Computed effects of sequence swaps in a 90-residue minibinder against the thioesterase FadM

The target was the long-chain acyl-CoA thioesterase FadM from Sporosarcina, in a sequence that may represent one domain of the protein. Enzymes of this class split acyl-CoA into a free fatty acid and coenzyme A. All structures described here were predicted, and whether a swap strengthened, weakened or preserved binding was likewise judged by computation, not by experiment.

Target sequence: MKISTEIQVMNEDIDIFNHMNYKRYIEHLENERAEWFRSINIPFSAMVARNIAAVILKLEVEYVKEAQLGERLTIKTKPMKMGTKSFSLKQVIYNENNEVMTKSICTFVMFDTSTRNSIPVVEEIARHFHHSKIT

The modelled site combined several surfaces of the target. One was the strand at its N-terminus, M1 to E6, whose K2 lay near K78 and K90 on neighbouring strands, with Y94 also within reach. Another was a helical patch formed by E35, R38, S39 and I40, continuing into loop residues N41 and P43. R127 and H128, on a further helix, completed it. The site was therefore rich in positive charge, with hydrophobic spots at M1, I3 and I40.

Starting binder sequence: DDALNAEIEALIEQLRELGMDVSITVEDVVVKDEDDDEPEPVRRMRIDVDGQELTVEAPQPFSDDELKEAALAVLAHRLKRRRRALARAQ

In silico complex, binder last:
């Protein structure tokens, strides 16, 4: 499952030098990860109801190009890789010219909040990942 | 199936009653990701609420009911967010 969202750089996103604040990139990336879980029918509220969580282990962000006020950006989010108890999402932000603005990898650990232990990735998430098998 | 369609239509109507433009389209396309060597068939759904577009690309096989459930979740979130914003503006 891949998602793509269009946003426009607004005044609230801009610092005093008229370019997008780096914290705003992180917020947009976070919002789109939430949208990805929603789009696969396991929103955070459903996880809470089941006493599970996808806990961020690592967030990697590469800032390639700065965005300006009024620019339209496209944020793409897709599954990247899965282990037994972990999985990662890859996100890329593009401008109107399809140039890369930001790259991100977010790695999660699957967690049972009632036992406070890591657990295998739940089926609702795992089914969106591929395992490479060497023949 | 008919129940999911009725729920989607109800959410769309409620968003439109709040003054928002809503459109949904679904198409079957073949896409090539820059990270992948092979083109793959996907179901592409586009949901636009007041100019804020979300595109979902689901690899085949992916059922109509699964797409409708995703649409429900997205629309319900957009409606909740809009209602919260209106309530704060009182």
């Amino acid at each position: 499952m891949k998602i793509s969202t269009e946003i426009q750089v607004m005044n609230e996103d801009i610092d005093i030098f008229n370019h997008m604040n780096y914290k705003r990139y992180i917020e947009h990336l976070e919002n789109e990860r939430a949208e990805w879980f929603r789009s696969i029918n396991i929103p955070f509220s459903a996880m809470v109801a089941r006493n599970i969580a996808a806990v961020i282990l690592k967030l990697e962000v590469e800032y390639v190009k700065e965005a300006q006020l009024g620019e339209r950006l496209t944020i793409k989010t897709k599954p990247m890789k899965m282990g037994t108890k972990s999985f990662s999402l890859k996100q890329v932000i593009y401008n109107e010219n399809n140039e890369v603005m930001t790259k991100s990898i977010c790695t999660f650990v699957m967690f049972d909040t009632s036992t406070r232990n890591s657990i295998p990735v739940v089926e609702e998430i795992a089914r969106h990942f591929h395992h490479s098998k060497i023949t | 199936d008919d129940a999911l369609n009725a729920e989607i239509e109800a959410l769309i109507e409620q968003l439109r009653e709040l003054g928002m433009d809503v459109s949904i389209t679904v198409e079957d396309v073949v896409v090539k990701d820059e990270d992948d060597d092979e083109p793959e068939p996907v179901r592409r759904m586009r949901i636009d609420v007041d100019g804020q577009e979300l595109t979902v690309e689901a690899p085949q096989p992916f059922s109509d009911d699964e797409l409708k459930e995703a649409a429900l979740a997205v629309l319900a979130h957009r409606l909740k967010r809009r209602r919260r914003a209106l309530a704060r503006a009182q």

In the starting model, the binder's third strand (L54 to A58) ran beside the target's N-terminal strand, with backbone hydrogen bonds from T55 to target S4 and from E57 to target K2. The acidic binder loop D33 to D35 faced target K2, K78, K90 and Y94. The binder's second helix placed E66 by target R127, A70 by target S39 and N41, and H77 by target R38.

The first mutant was E34V/E57Y. In the starting design, loop residue E34 hydrogen-bonded to target Y94, and strand residue E57 paired through its backbone with target K2. The double swap was predicted to be strongly deleterious, and the starting design was kept. The model could not settle on a placement for this mutant, so its new contacts are unknown. Valine cannot replace glutamate's polar contact with Y94, which may have contributed, but the two swaps were not separated.

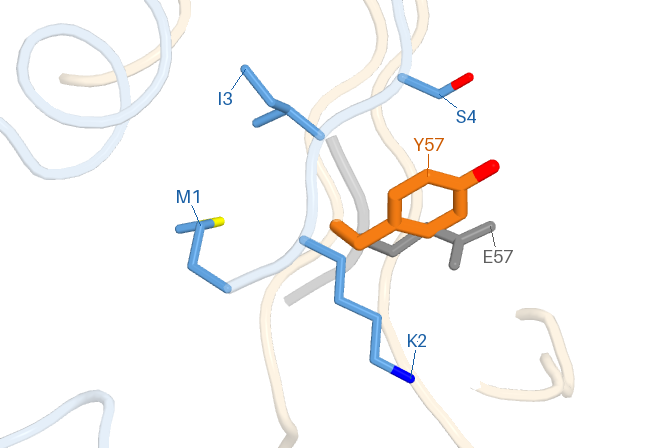
E57Y laid onto the earlier design's pose, with the old side chain gray, the new one orange and target residues M1, K2, I3 and S4 blue. Here and below, any dashes link polar atoms that lie close in one sampled model; the discussion ignores those that don't recur across predictions.

The next mutant, H77R, changed a second-helix residue that hydrogen-bonded to target R38 and lay against it. By the model, it was far less likely to bind than the best design so far, which stayed in place. No reliable docked arrangement emerged. A likely reason is charge: arginine would bring a second positive group towards R38, where histidine is largely neutral.

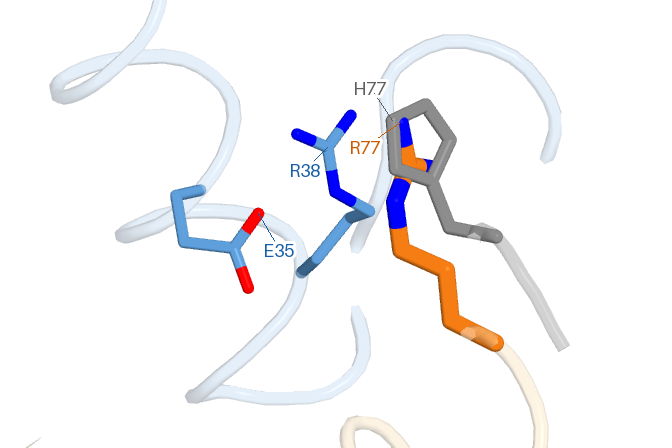
H77R, with the old side chain gray, the new one orange and target residues E35 and R38 blue.

E53S/H77R repeated that helix swap and added one on the third strand, where E53 had only marginal contact with target S4, T5 and E6. Predicted binding was again greatly reduced, and the swaps were not carried forward. The complex once more lacked a trustworthy pose. H77R alone had already scored this badly, so the mutant says little about E53S.

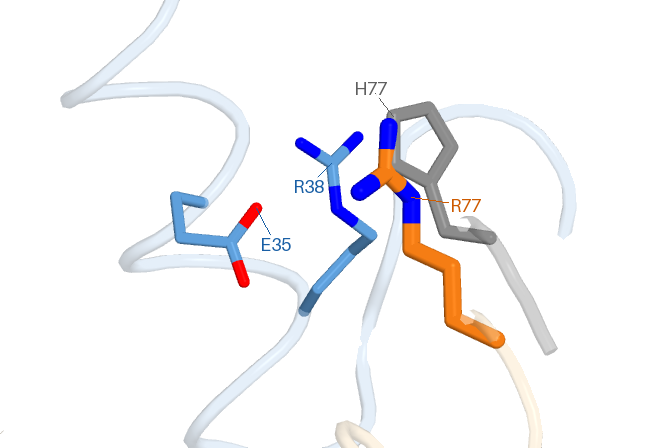
H77R in the E53S/H77R mutant, with the old side chain gray, the new one orange and target residues E35 and R38 blue.

E53K/A73I changed the same strand position together with A73, a second-helix residue that grazed target R38 and N41. The modelled interface improved greatly, and this mutant became the best design so far. K53 now formed a backbone-to-backbone hydrogen bond with target E6, while I73 rested against target R38, N41 and P43. Nearby, binder R78 gained a salt bridge to target E35, although it also sat close to the like-charged R38. Lysine's charge should suit E6 better than glutamate's, and isoleucine offers more nonpolar surface than alanine, but the gain cannot be divided between them.

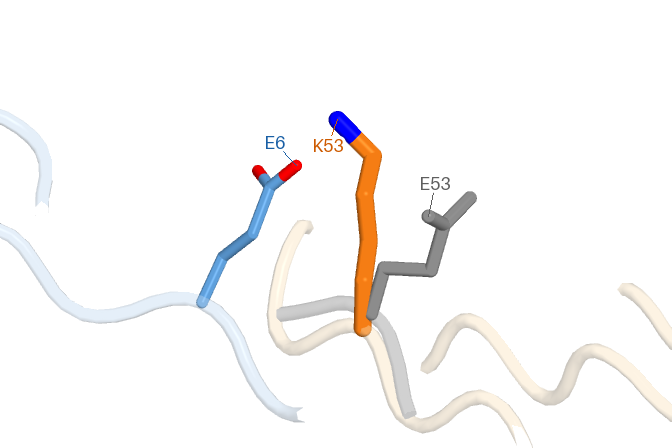
E53K, with the old side chain gray, the new one orange and target residue E6 blue.

V56A/E57M altered two neighbours on the third strand. V56 packed against target M1, I3 and S39, and E57 kept its backbone pairing with K2. The pair was predicted to impair binding severely, so both swaps were dropped. M57 retained the backbone bond, and binder L54 picked up contact with target T5, but A56 made only slight contact with M1, K2 and I3. The smaller alanine probably gave up useful hydrophobic contact, though a contribution from E57M cannot be excluded.

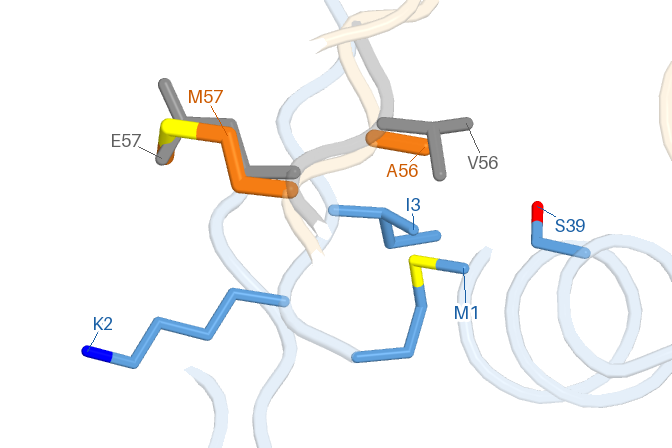
V56A and E57M, with the old side chains gray, the new ones orange and target residues M1, K2, I3 and S39 blue.

E57L/E66Q combined the same strand position with E66 on the second helix. E66 formed a salt bridge with target R127 and, through its backbone, a hydrogen bond to target N41. This mutant was far less likely to bind, by the model, and was set aside. Its placement on the target was too uncertain to read contacts from. Glutamine lacks the negative charge that paired with R127, a plausible part of the loss, but E57L was present too.

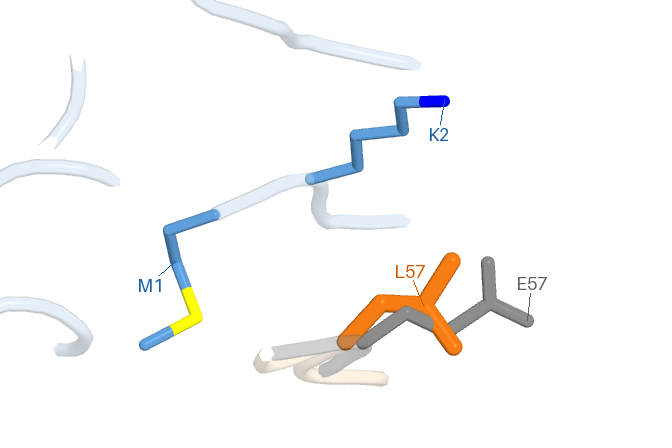
E57L laid onto the earlier design's pose, with the old side chain gray, the new one orange and target residues M1 and K2 blue.

E66V tested the helix position by itself, replacing the same salt-bridging glutamate. The swap was predicted to be strongly deleterious, and E66 was retained. Again the prediction gave no dependable pose. Valine carries no charge with which to answer R127, which probably explains at least some of the drop.

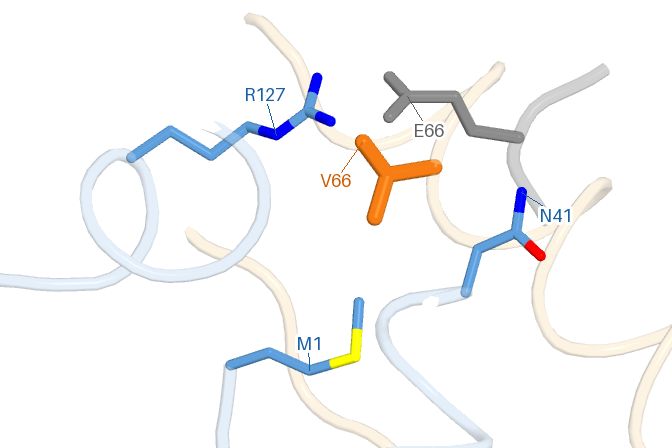
E66V, with the old side chain gray, the new one orange and target residues M1, N41 and R127 blue.

A58V enlarged a small residue at the end of the third strand that packed on target M1. Predicted binding was greatly reduced, and alanine stayed. V58 still touched M1, and binder D36 gained a salt bridge to target K78. However, binder F62 lost its contact with M1, and the backbone bonds from E66 and A70 to target N41 disappeared. The extra bulk may have disturbed these neighbouring contacts.

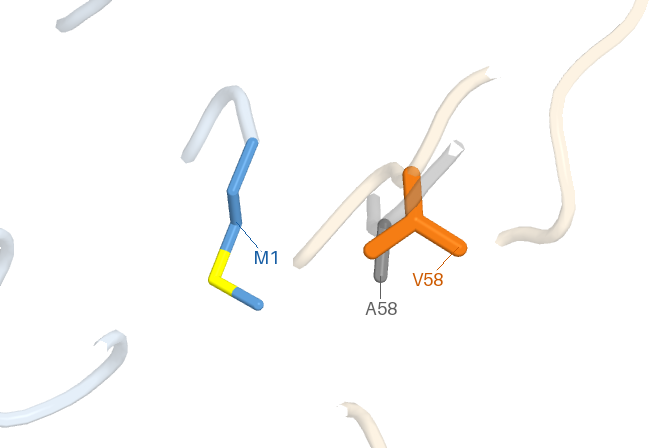
A58V, with the old side chain gray, the new one orange and target residue M1 blue.

E66Q then appeared alone, removing the charge that faced R127 while keeping a side chain of similar size. The modelled interface deteriorated greatly, and the swap was rejected. Q66 sat only at the fringe of target M1, S39, R127 and H128. E69 gained contact with N41, while D33 lost packing on K2, F62 lost M1, and A70 lost its backbone bond to N41. Loss of the negative charge is the simplest explanation, since similar size did not rescue the position.

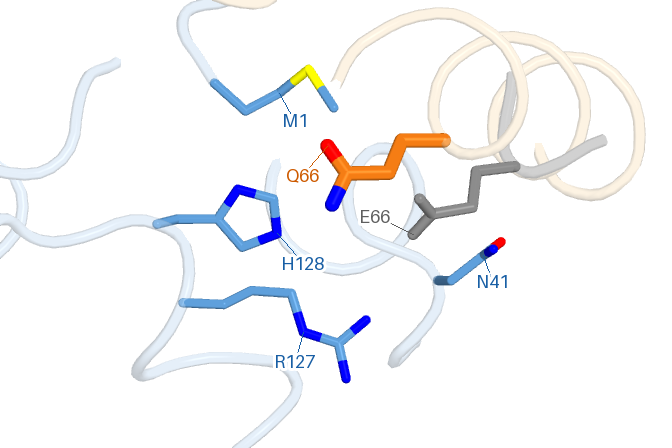
E66Q, with the old side chain gray, the new one orange and target residues M1, N41, R127 and H128 blue.

D36E/A58L paired a loop residue, D36, which formed a salt bridge with target K2, with the alanine that packed on M1. The mutant was less likely to bind, by the model, and the best design so far was unchanged. E36 held no lasting contact, whereas L58 still packed on M1. L54 gained T5 and F62 gained R127, but F62 lost M1, D33 lost packing on K2, and E66 lost its backbone bond to N41. The missing D36 salt bridge may have mattered, as may the bulk at 58; the two were not separated.

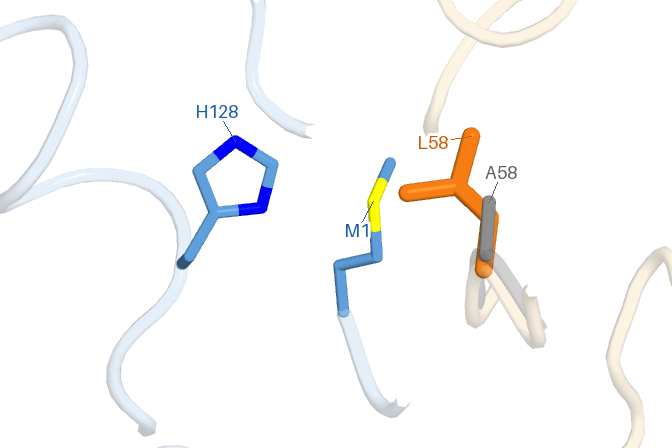
A58L, with the old side chain gray, the new one orange and target residues M1 and H128 blue.

Q60P changed a loop residue between the third strand and second helix that had no steady contact with the target. It was predicted to improve binding, and the mutant became the best design so far. P60 did not touch the target either, but nearby F62 now packed on target I40. Proline is more rigid than glutamine, so it may have helped to hold the loop in a favourable shape.

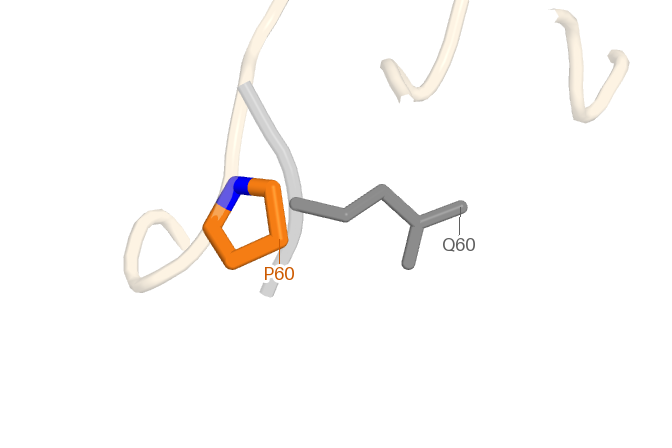
Q60P, with the old side chain gray and the new one orange, and no target residue close enough to be drawn.

K53V/E69N altered the strand lysine, which bonded through its backbone to target E6 and packed on it, and the helix residue E69, which packed on target N41. Predicted binding was reduced, and neither swap was kept. V53 and N69 both made weaker contact. E34 reached Y94 and E66 reached M1, while D33, D35 and F62 lost packing on K2, K78 and M1, respectively. Valine cannot offer lysine's positive charge to E6, but E69N may also have contributed.

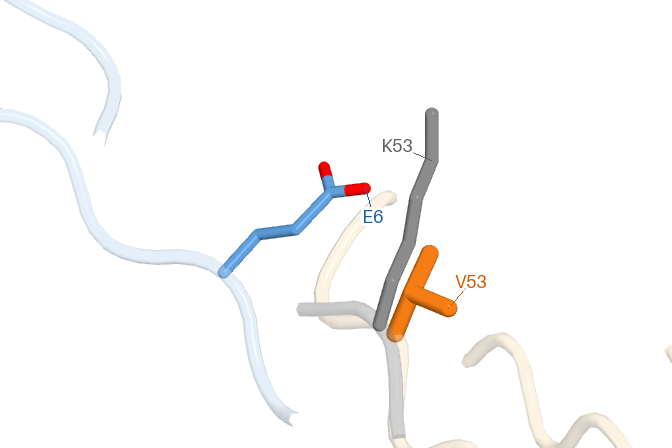
K53V, with the old side chain gray, the new one orange and target residue E6 blue.

K53V/F62E joined that strand swap to a change at F62, the loop aromatic packed against target M1, I40 and H128. This combination was predicted to be strongly deleterious and was discarded. V53 again lost the backbone bond to E6, and E62 kept no steady contact. D35 moved its packing from K78 to K90, and the salt bridges from D36 and E40 to K2 were lost. A charged glutamate is a poor substitute for phenylalanine beside M1 and I40, although K53V shares the uncertainty.

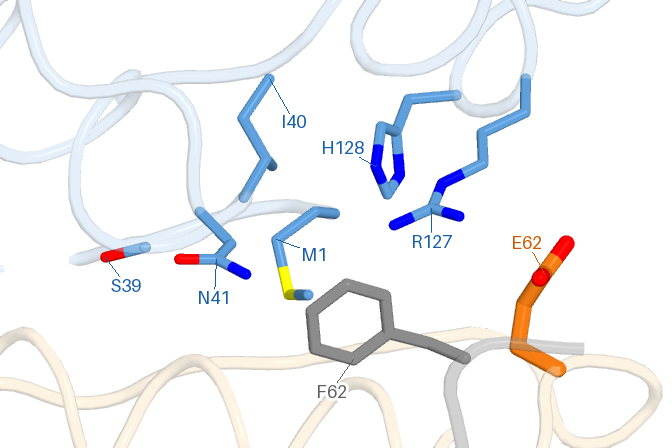
F62E, with the old side chain gray, the new one orange and target residues M1, S39, I40, N41, R127 and H128 blue.

T55S/E69T changed the strand residue whose backbone bonded to target S4, along with the helix residue packed on N41. By the model, binding was much less likely, and the best design so far remained. Both direct contacts survived in the new pose, and E66 gained M1. Losses came in the acidic loop: packing of D33 on K2 and D35 on K78, and the D36 salt bridge to K2. The contacts do not show why these swaps would cause so large a drop.

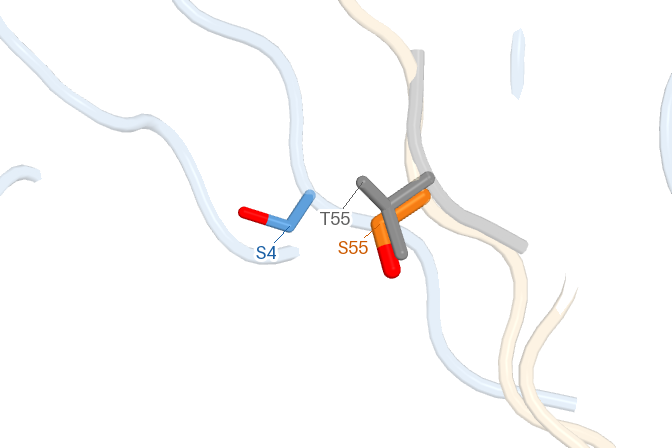
T55S, with the old side chain gray, the new one orange and target residue S4 blue.

F62W replaced one aromatic with a larger one at the position that packed on M1, I40 and H128. The modelled interface deteriorated, and phenylalanine was retained. W62 had no steady target contact. E66 and L67 turned to M1, and E69 hydrogen-bonded to N41, but D35 lost packing on K78. Tryptophan may simply be too large for the space that phenylalanine filled.

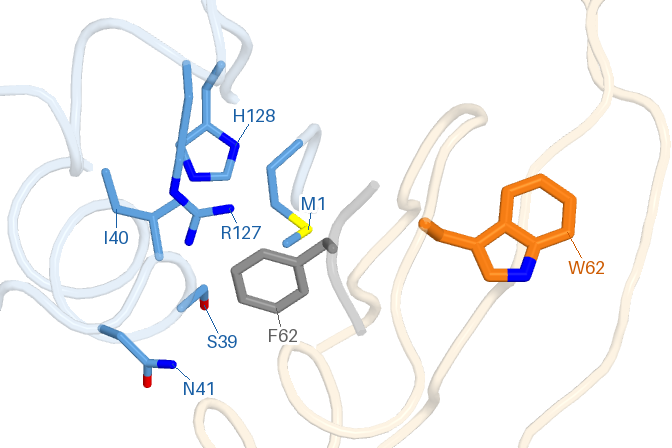
F62W, with the old side chain gray, the new one orange and target residues M1, S39, I40, N41, R127 and H128 blue.

P61L/F62R changed that phenylalanine and its neighbour P61, which only brushed target R127. The mutant was predicted to impair binding severely, and it was not adopted. Neither new residue held a lasting contact; D33 and D35 lost packing on K2 and K78, and K53 lost its backbone bond to E6. Arginine's positive charge suits neither the hydrophobic M1 and I40 nor nearby R127, but P61L was not tested apart.

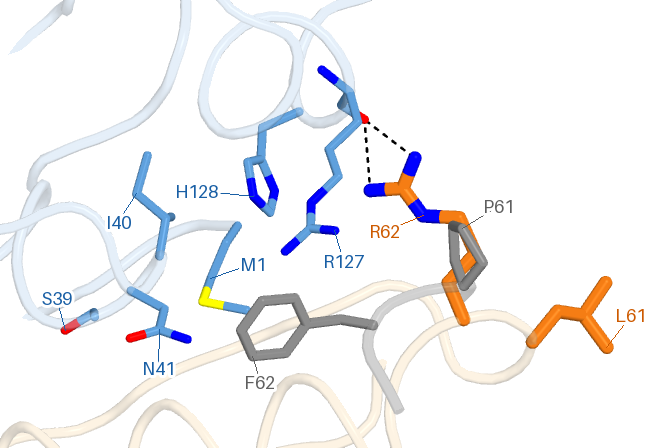
P61L and F62R, with the old side chains gray, the new ones orange and target residues M1, S39, I40, N41, R127 and H128 blue.

E69N isolated the helix swap at the residue packed on target N41. It was less likely to bind, by the model, and E69 stayed. N69 still packed on N41, and E66 gained M1, but D33, D35 and F62 lost packing on K2, K78 and M1. Removing a negative charge near a largely positive site may have cost something, though the direct contact gives no clear explanation.

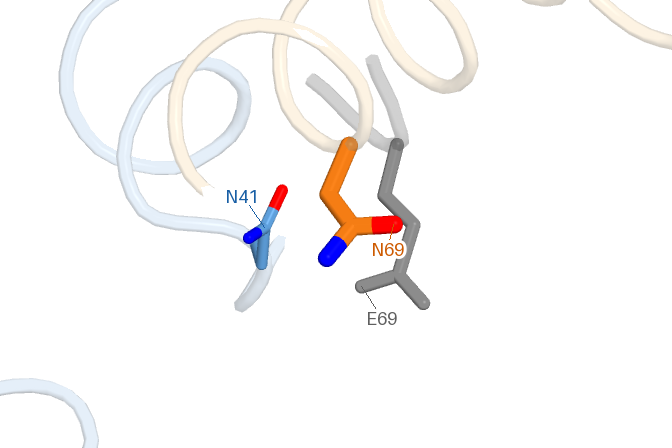
E69N, with the old side chain gray, the new one orange and target residue N41 blue.

The overall best design therefore carried E53K, A73I and Q60P, and its predicted binding was far better than that of the starting design.

Final binder sequence: DDALNAEIEALIEQLRELGMDVSITVEDVVVKDEDDDEPEPVRRMRIDVDGQKLTVEAPPPFSDDELKEAALIVLAHRLKRRRRALARAQ

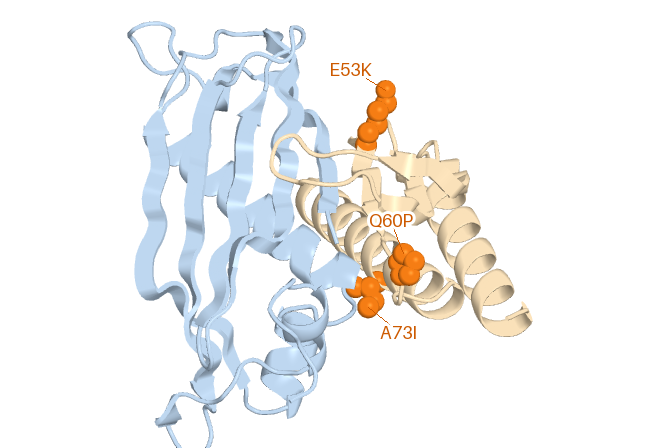
The whole final complex, with the target pale blue, the binder pale orange and the side chains that differ from the start shown as orange spheres.

Taken together, the predictions favor a binder that meets this target's positive charge with acidic residues. D33, D35, D36 and E40 face target K2, K78 and K90, while E66 faces R127. At 66, neither neutral replacement was tolerated, even one of similar size. Next to target R38, H77 is preferred over arginine.

Along the target's N-terminal strand, the predictions favor keeping the backbone pairing of K53, T55 and E57 with E6, S4 and K2. Lysine at 53 looks suitable, but it was introduced alongside A73I, and valine there was tested only in combinations. L54 and V56 supply hydrophobic contact with I3, and V56 also covers M1. Shrinking V56 appears unwise, with the caution that E57 changed at the same time. A58 should stay small: valine alone was unfavorable, and leucine fared poorly alongside D36E.

F62 should remain phenylalanine, filling the hydrophobic space around M1 and I40. Tryptophan alone was worse, and the charged replacements failed in combinations. Proline at 60 is favored despite touching nothing, a reminder that loop residues can matter indirectly. On the second helix, isoleucine at 73 plausibly adds useful cover over R38, N41 and P43, while E69 is better left as glutamate than changed to asparagine. The main things to avoid are lost negative charge opposite the target's basic residues, added positive charge beside R38, and bulk or charge where a small or hydrophobic side chain already fits.